# Designing an antibody Fv against CYB_0055

The surface covered by this binder on CYB_0055, a putative bacterial regulatory protein, consisted largely of loops, flanked by strands and helices. It offered aromatic rings, accessible backbone and a cluster of arginines.

Target sequence: MDTRLINIGFGNIVAAGRVVAIVSPESAPIKRIISDARERGQLIDATYGRRTRAVIITDSGHVILSAIQPETVANRFLTAKPGLSEETE

Starting binder: VH: EVQLVQSGAEVKKPGASVKVSCKASGYTFTNVLYHWVRQAPGQGLEWIGYINANSGFTTYRRKFQGRVTMTADTSTSTVYMELSSLRSEDTAVYYCARVEFARDTDVYEDYWGQGTLVTVSS VL: DVQVTQSPSSLSASVGDRVTITCRSSQSLEDPDYDYDLSWYLHKPGKAPQLLIYEISNRYSGVPDRFSGSGSGTDFTLTISSLQPEDFATYYCQQESEESATFGQGTKVEIK

Predicted structure:
Amino acid sequence: MDTRLINIGFGNIVAAGRVVAIVSPESAPIKRIISDARERGQLIDATYGRRTRAVIITDSGHVILSAIQPETVANRFLTAKPGLSEETE
Amino acid sequence: EVQLVQSGAEVKKPGASVKVSCKASGYTFTNVLYHWVRQAPGQGLEWIGYINANSGFTTYRRKFQGRVTMTADTSTSTVYMELSSLRSEDTAVYYCARVEFARDTDVYEDYWGQGTLVTVSS
Amino acid sequence: DVQVTQSPSSLSASVGDRVTITCRSSQSLEDPDYDYDLSWYLHKPGKAPQLLIYEISNRYSGVPDRFSGSGSGTDFTLTISSLQPEDFATYYCQQESEESATFGQGTKVEIK
Repeated sequence: MDTRLINIGFGNIVAAGRVVAIVSPESAPIKRIISDARERGQLIDATYGRRTRAVIITDSGHVILSAIQPETVANRFLTAKPGLSEETE
Repeated sequence: EVQLVQSGAEVKKPGASVKVSCKASGYTFTNVLYHWVRQAPGQGLEWIGYINANSGFTTYRRKFQGRVTMTADTSTSTVYMELSSLRSEDTAVYYCARVEFARDTDVYEDYWGQGTLVTVSS
Repeated sequence: DVQVTQSPSSLSASVGDRVTITCRSSQSLEDPDYDYDLSWYLHKPGKAPQLLIYEISNRYSGVPDRFSGSGSGTDFTLTISSLQPEDFATYYCQQESEESATFGQGTKVEIK
């Protein structure tokens, strides 16, 4: 089980093991994914009033909006250490 | 339309604390950041910190760490900034501000309170 | 904390002049590990600050075309192409990230 926790900006945390994709909000297909998630009640706005810069797609079908760039989020995935549970297992 | 209405002017003695309020009016107090900024007489704008009004997450400028506390009350749509151990150099106008990206118009909306004068008399 | 430094600290100009104000950040705003932004504000005595430029070069709603922002890395510029009477004010750059939203020291633009 991937136990890493990733800060996606302004103290918002996601479980790395539940993330499927990190994409830019710029294209029409991605904007449709956002609007569809909103309509079904599965959109999580973690931008805190900032411009959306990354769209995080989860394996539950939730779509999470982040105010930091996809490259920054991805770098955090690459450098993240397991959460507190790593020390016990 | 969002308006930010701050509490009135305060006069304090050195060593005291002051708590300034900022009430958001309109239909939403939503998941946005509220910043606090001050301007001392003859000085420039100085950022103090921000609070996420929903989660209570805060970030303070290092200079103020240990003397400033920001809180939010979602039931009254109000954010607060408390500054302790006041000195004469804390005399300033204190502003709250809220920045919000409006997705339907693709622009930022920038809202500022009217300012609160805090005077620390020696 | 990240610092931003403006130049000049004050200037005198006439209506119609081209005015240029620079802002230098102590840390590059292009670092992919940190998501930084740069904004410009106008501030007049007795009023709250007013946003002019956000995200380096985007004019805020209602801001006239004579205001423009540019720059990259550590060096940023606000330009007023033709100064108007209402433009006499103090101007601030602001660097913003998850960790800070610090202002420069300000540039006072005065009538000559």

Binder residues carry HC or LC for heavy or light chain, and unprefixed residues are the target's. Numbering is sequential along each chain. All structures and binding changes here were computed, not observed.

Initially, the HC loops surrounded F10 and Y48 and reached R50 and R51, while acidic LC residues paired with R50, R51, R53 and R76. Each variant was made from, and compared with, the best design so far, called the incumbent.

## HC F57W and HC Y108Q

This variant was predicted to leave stability about unchanged. In CDR-H2, the larger HC W57 kept G11 but traded F10 for N7 and I13. In CDR-H3, HC Q108 lost tyrosine's packing against R50 and its hydrogen bond to the R51 backbone. The binder shifted, gaining hydrogen bonds to the F10 and G11 backbone that may have compensated. The incumbent remained.

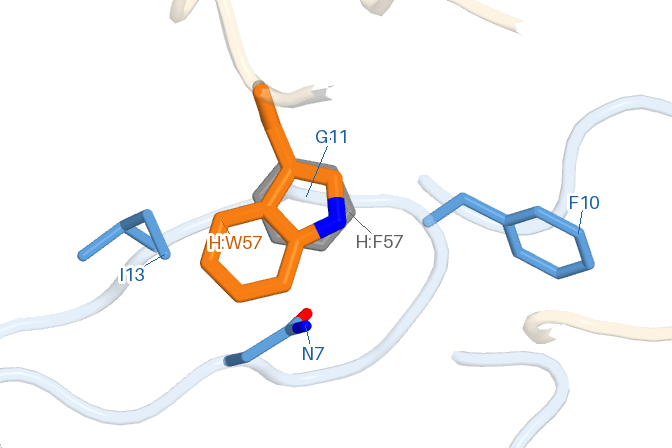
HC F57W near N7, F10, G11 and I13, with the old side chain overlaid in gray, the new in orange and the target in blue. Only one of the repeated predictions is pictured each time, with dashes for its possible hydrogen bonds; the text goes by what most predictions agree on, which may be fewer bonds.

## HC Y108D, LC D35S and LC E55W

These replacements were predicted to destabilize the complex and were dropped. HC D108 let go of R50 and R51. LC S35 reached the A67 backbone but lost the R53 salt bridge, while LC W55 exchanged bridges to R51 and R53 for packing along G49 to R51. Neutral contacts probably repaid too little of the lost charge pairing.

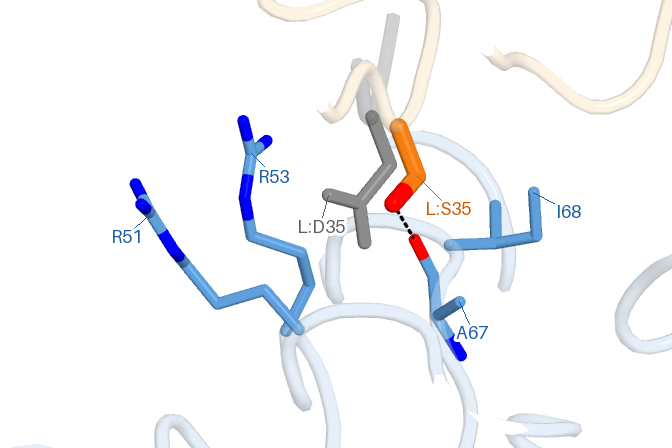
LC D35S near R51, R53, A67 and I68, with the old binder overlaid on the new pose.

## HC N31E, HC F101I and LC Y54N

Predicted binding was comparable, so the incumbent stayed. HC E31 traded Y48 packing for a backbone hydrogen bond with G49. HC I101 preserved phenylalanine's backbone bond to G49 and its packing against R50 and R51, so those contacts needed no ring. Framework position LC 54 made no lasting contact in either form.

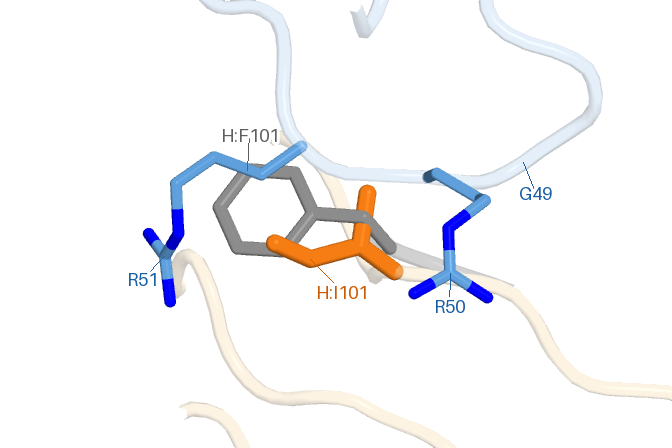
HC F101I beside G49, R50 and R51.

## HC N52W and HC R103Q

This variant was expected to be neither a stronger nor a weaker binder and was set aside. HC W52 still lay against Y48, without asparagine's hydrogen bond. HC Q103 gave up the D45 salt bridge and T47 hydrogen bond but bonded to T52 and the R50 backbone, suggesting that a neutral polar group could serve there.

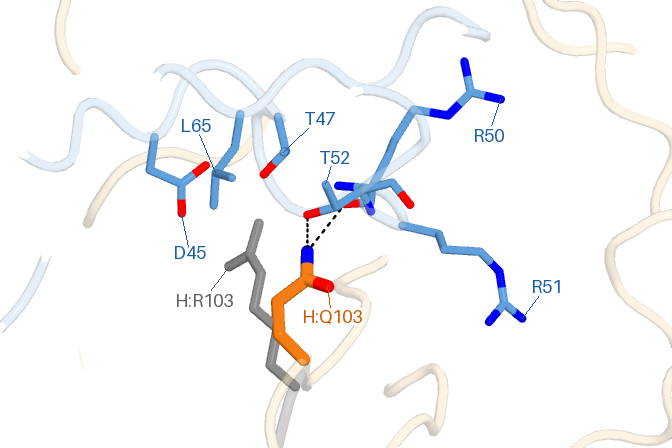
HC R103Q near D45, T47, R50 and T52.

## HC N31K and HC F101Y

The pair was predicted to stabilize the complex and was carried forward. HC K31 exchanged Y48 packing for a backbone bond with G49, as glutamate had, while HC Y101 kept phenylalanine's contacts. Nearby, HC N52 gained a hydrogen bond to the F10 backbone as LC E98 lost its own, and HC N54 met Y48. Tyrosine's hydroxyl may suit the arginine-rich surroundings, although neither replacement was tested alone.

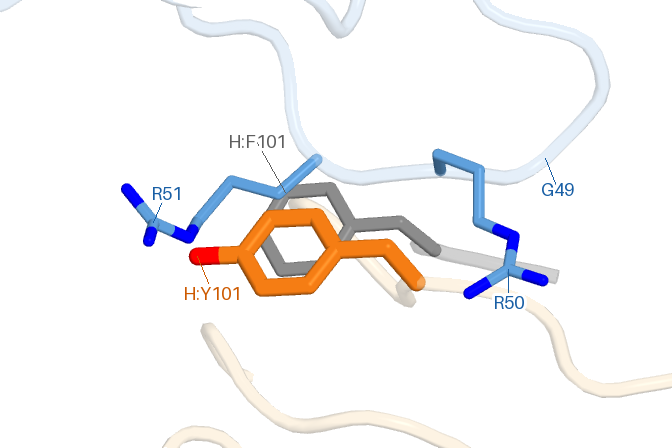
HC F101Y beside G49, R50 and R51.

## HC Y101W and LC Y34D

A weaker binder was expected, and the incumbent stood. HC W101 retained tyrosine's contacts, and LC 34 only grazed T72 and R76 before and after. HC N54 lost Y48, but the contacts offered no clear explanation.

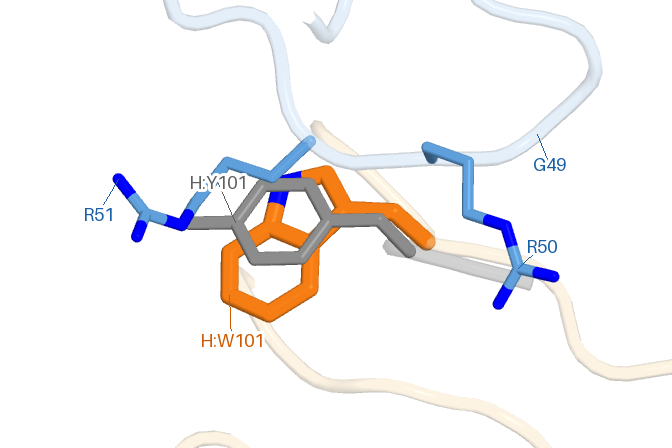
HC Y101W beside G49, R50 and R51.

## HC Y101Q and LC E98W

These replacements were predicted to destabilize the complex greatly and were discarded. They removed the ring lying against R50 and R51 and the CDR-L3 carboxylate paired with R76. Either loss could have mattered, but the binder could not be placed reliably, leaving its new contacts unknown.

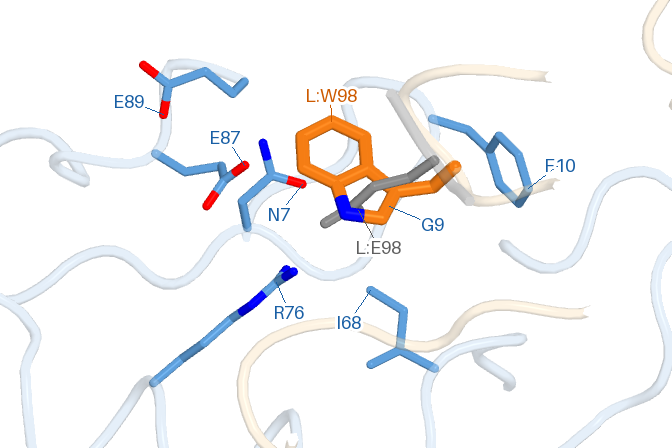
LC E98W with G9, F10, I68 and R76.

## HC Y50F and HC N52I

This variant was expected to be a weaker binder and was not kept. HC F50 rested against F10 as tyrosine had. HC I52 touched F10 and Y48, but its hydrocarbon side chain could not hydrogen-bond to the F10 backbone. HC L33 and HC N54 also lost Y48, and HC K31 lost G49, suggesting a looser hold on both loops.

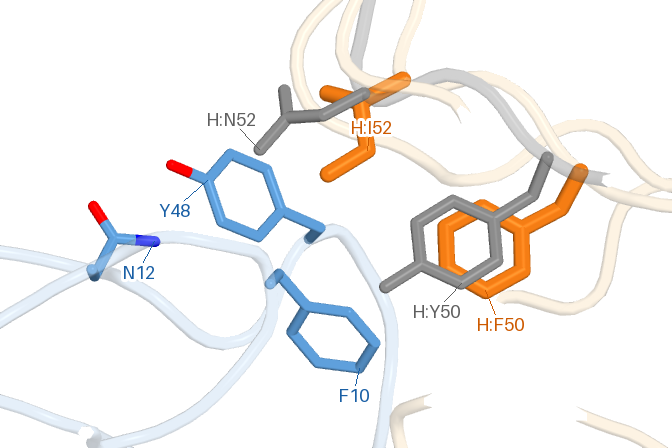
HC N52I and HC Y50F near F10, N12 and Y48.

## HC L33T and HC Y101F

Predicted to destabilize the complex, this pair was dropped. HC L33 had contacted both F10 and Y48 and shared a backbone hydrogen bond with Y48, whereas the shorter, more polar threonine only brushed Y48. That lost hydrophobic contact was a plausible cause. HC F101 kept tyrosine's contacts, though the reversion may also have contributed.

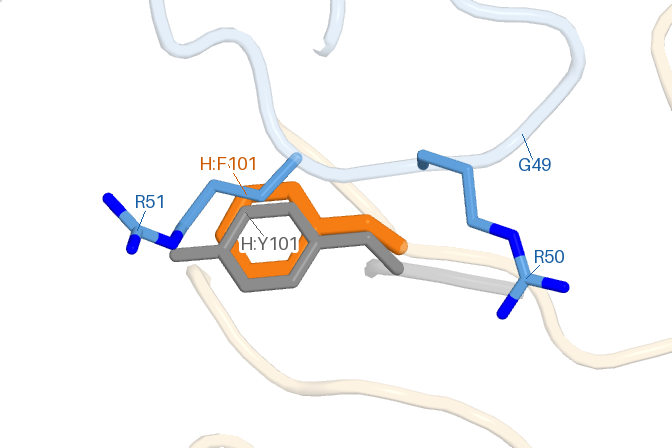
HC Y101F beside G49, R50 and R51.

## HC V32F, HC S55N and HC E100R

This variant was expected to be a stronger binder and became the incumbent. HC F32 lay against G49, whereas valine had met Y48. HC N55 hydrogen-bonded to the F10 backbone, perhaps because its amide reached farther than serine. HC 100 only skimmed G49 with either charge. The new bond may have helped, but the effects could not be separated.

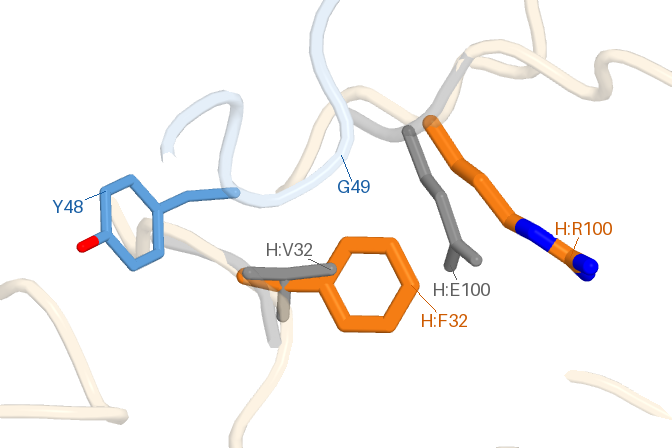
HC V32F and HC E100R near Y48 and G49.

## HC N55S, HC F57L and LC Y36R

A much weaker binder was expected, so the incumbent remained. HC S55 surrendered the F10 backbone bond, and HC L57 scarcely reached F10 and G11, which phenylalanine had covered. LC R36 lost tyrosine's faint contact with R53, possibly through charge repulsion. Loosening CDR-H2 around F10 probably contributed.

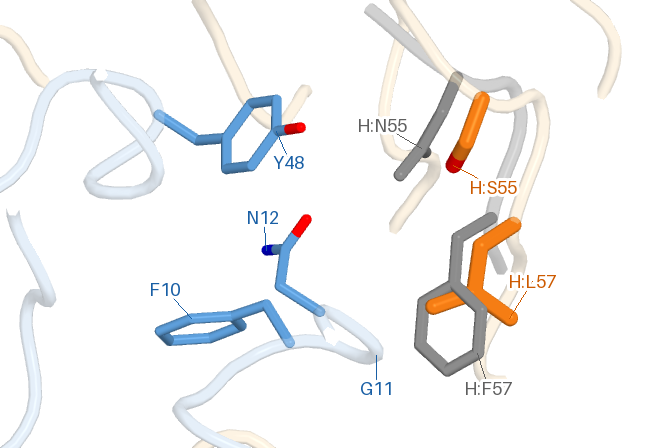
HC F57L and HC N55S near F10, G11, N12 and Y48.

## HC N52R and HC Y101D

The pair was predicted to destabilize the complex severely and was rejected. A long cation replaced the compact amide between F10 and Y48, and a short acid replaced the ring against R50 and R51. Crowding and lost packing were possible causes, but no dependable bound structure emerged.

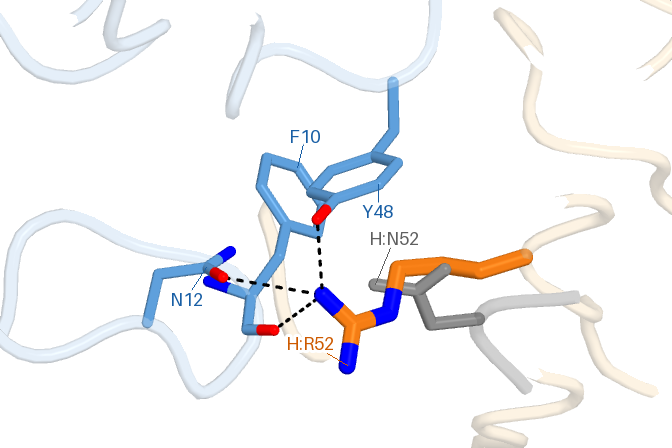
HC N52R with F10, N12 and Y48.

## HC Y101L and LC D33I

This variant was expected to be a far weaker binder and was discarded. HC L101 kept tyrosine's contacts, but nonpolar LC I33 lost aspartate's hydrogen bond to the helical residue N75. HC L33 also lost its backbone bond with Y48, and HC Y108 its packing against R51, so the cost may have been spread across the interface.

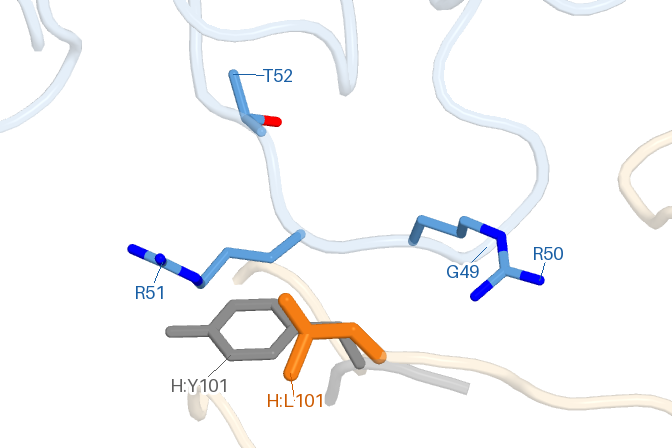
HC Y101L beside G49, R50, R51 and T52.

## HC F57Y and LC D35Q

Together these replacements were predicted to stabilize the complex, and both were kept. HC Y57 covered F10 and G11 as phenylalanine had. LC Q35 gave up the R53 salt bridge but lay along R53, I68 and Q69 and hydrogen-bonded to the Q69 backbone. The LC D33 backbone also gained a bond to R76. The longer amide may have fitted better, though tyrosine could share the credit.

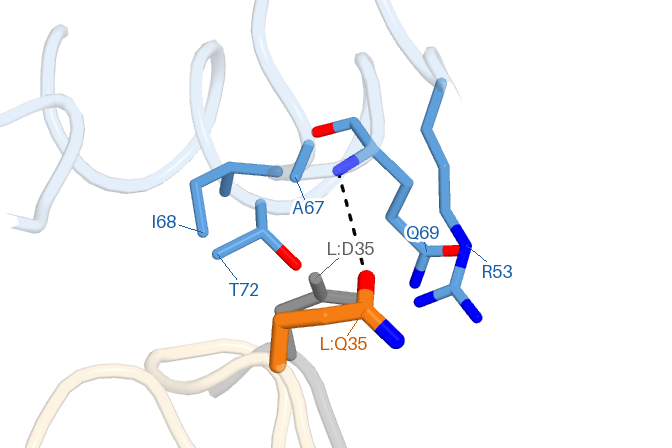
LC D35Q near R53, I68, Q69 and T72.

## HC N52V, LC D33Y and LC Q35D

Expected to be a weaker binder, this variant left the incumbent in place. HC V52 kept Y48 but lost the F10 backbone bond, and LC Y33 lost the N75 bond. LC D35 added hydrogen bonds to Q69 and T72 but no longer contacted R53. The gains apparently did not offset the losses.

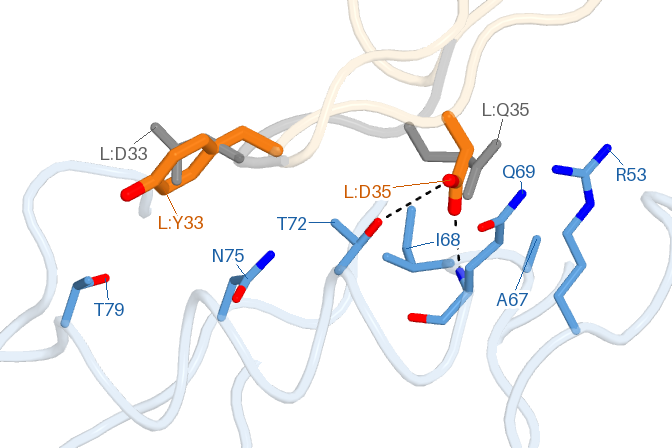
LC Q35D and LC D33Y near R53, I68, Q69, T72 and N75.

## What the target wants from a binder

The best design carried HC N31K, V32F, S55N, F57Y, E100R and F101Y, with LC D35Q. It was expected to be a much stronger binder than the start, with moderate confidence in its modelled interface.

Final binder: VH: EVQLVQSGAEVKKPGASVKVSCKASGYTFTKFLYHWVRQAPGQGLEWIGYINANNGYTTYRRKFQGRVTMTADTSTSTVYMELSSLRSEDTAVYYCARVRYARDTDVYEDYWGQGTLVTVSS VL: DVQVTQSPSSLSASVGDRVTITCRSSQSLEDPDYQYDLSWYLHKPGKAPQLLIYEISNRYSGVPDRFSGSGSGTDFTLTISSLQPEDFATYYCQQESEESATFGQGTKVEIK

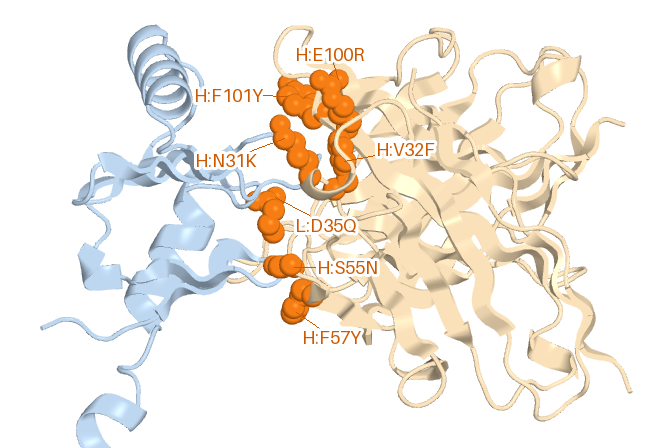
The final complex, with the target pale blue, the binder pale orange and the replaced side chains as orange spheres.

Because replacements came in groups, preferences at single positions remained inferences. Around F10 and Y48, the predictions favored leucine at HC 33, aromatic rings at HC 50 and HC 57, and small amides at HC 52 and HC 55 to bond with the target's backbone. Against R50 and R51, they favored tyrosine at HC 101. Acids at LC 37, LC 55, LC 96 and LC 98 matched the arginines, supported by aspartate at LC 33 and glutamine at LC 35.

The predictions disfavored combinations that shrank HC L33 or the HC 57 ring, replaced HC Y101, removed the hydrogen bond from HC N52 to F10 or from LC D33 to N75, or stripped several salt bridges at once.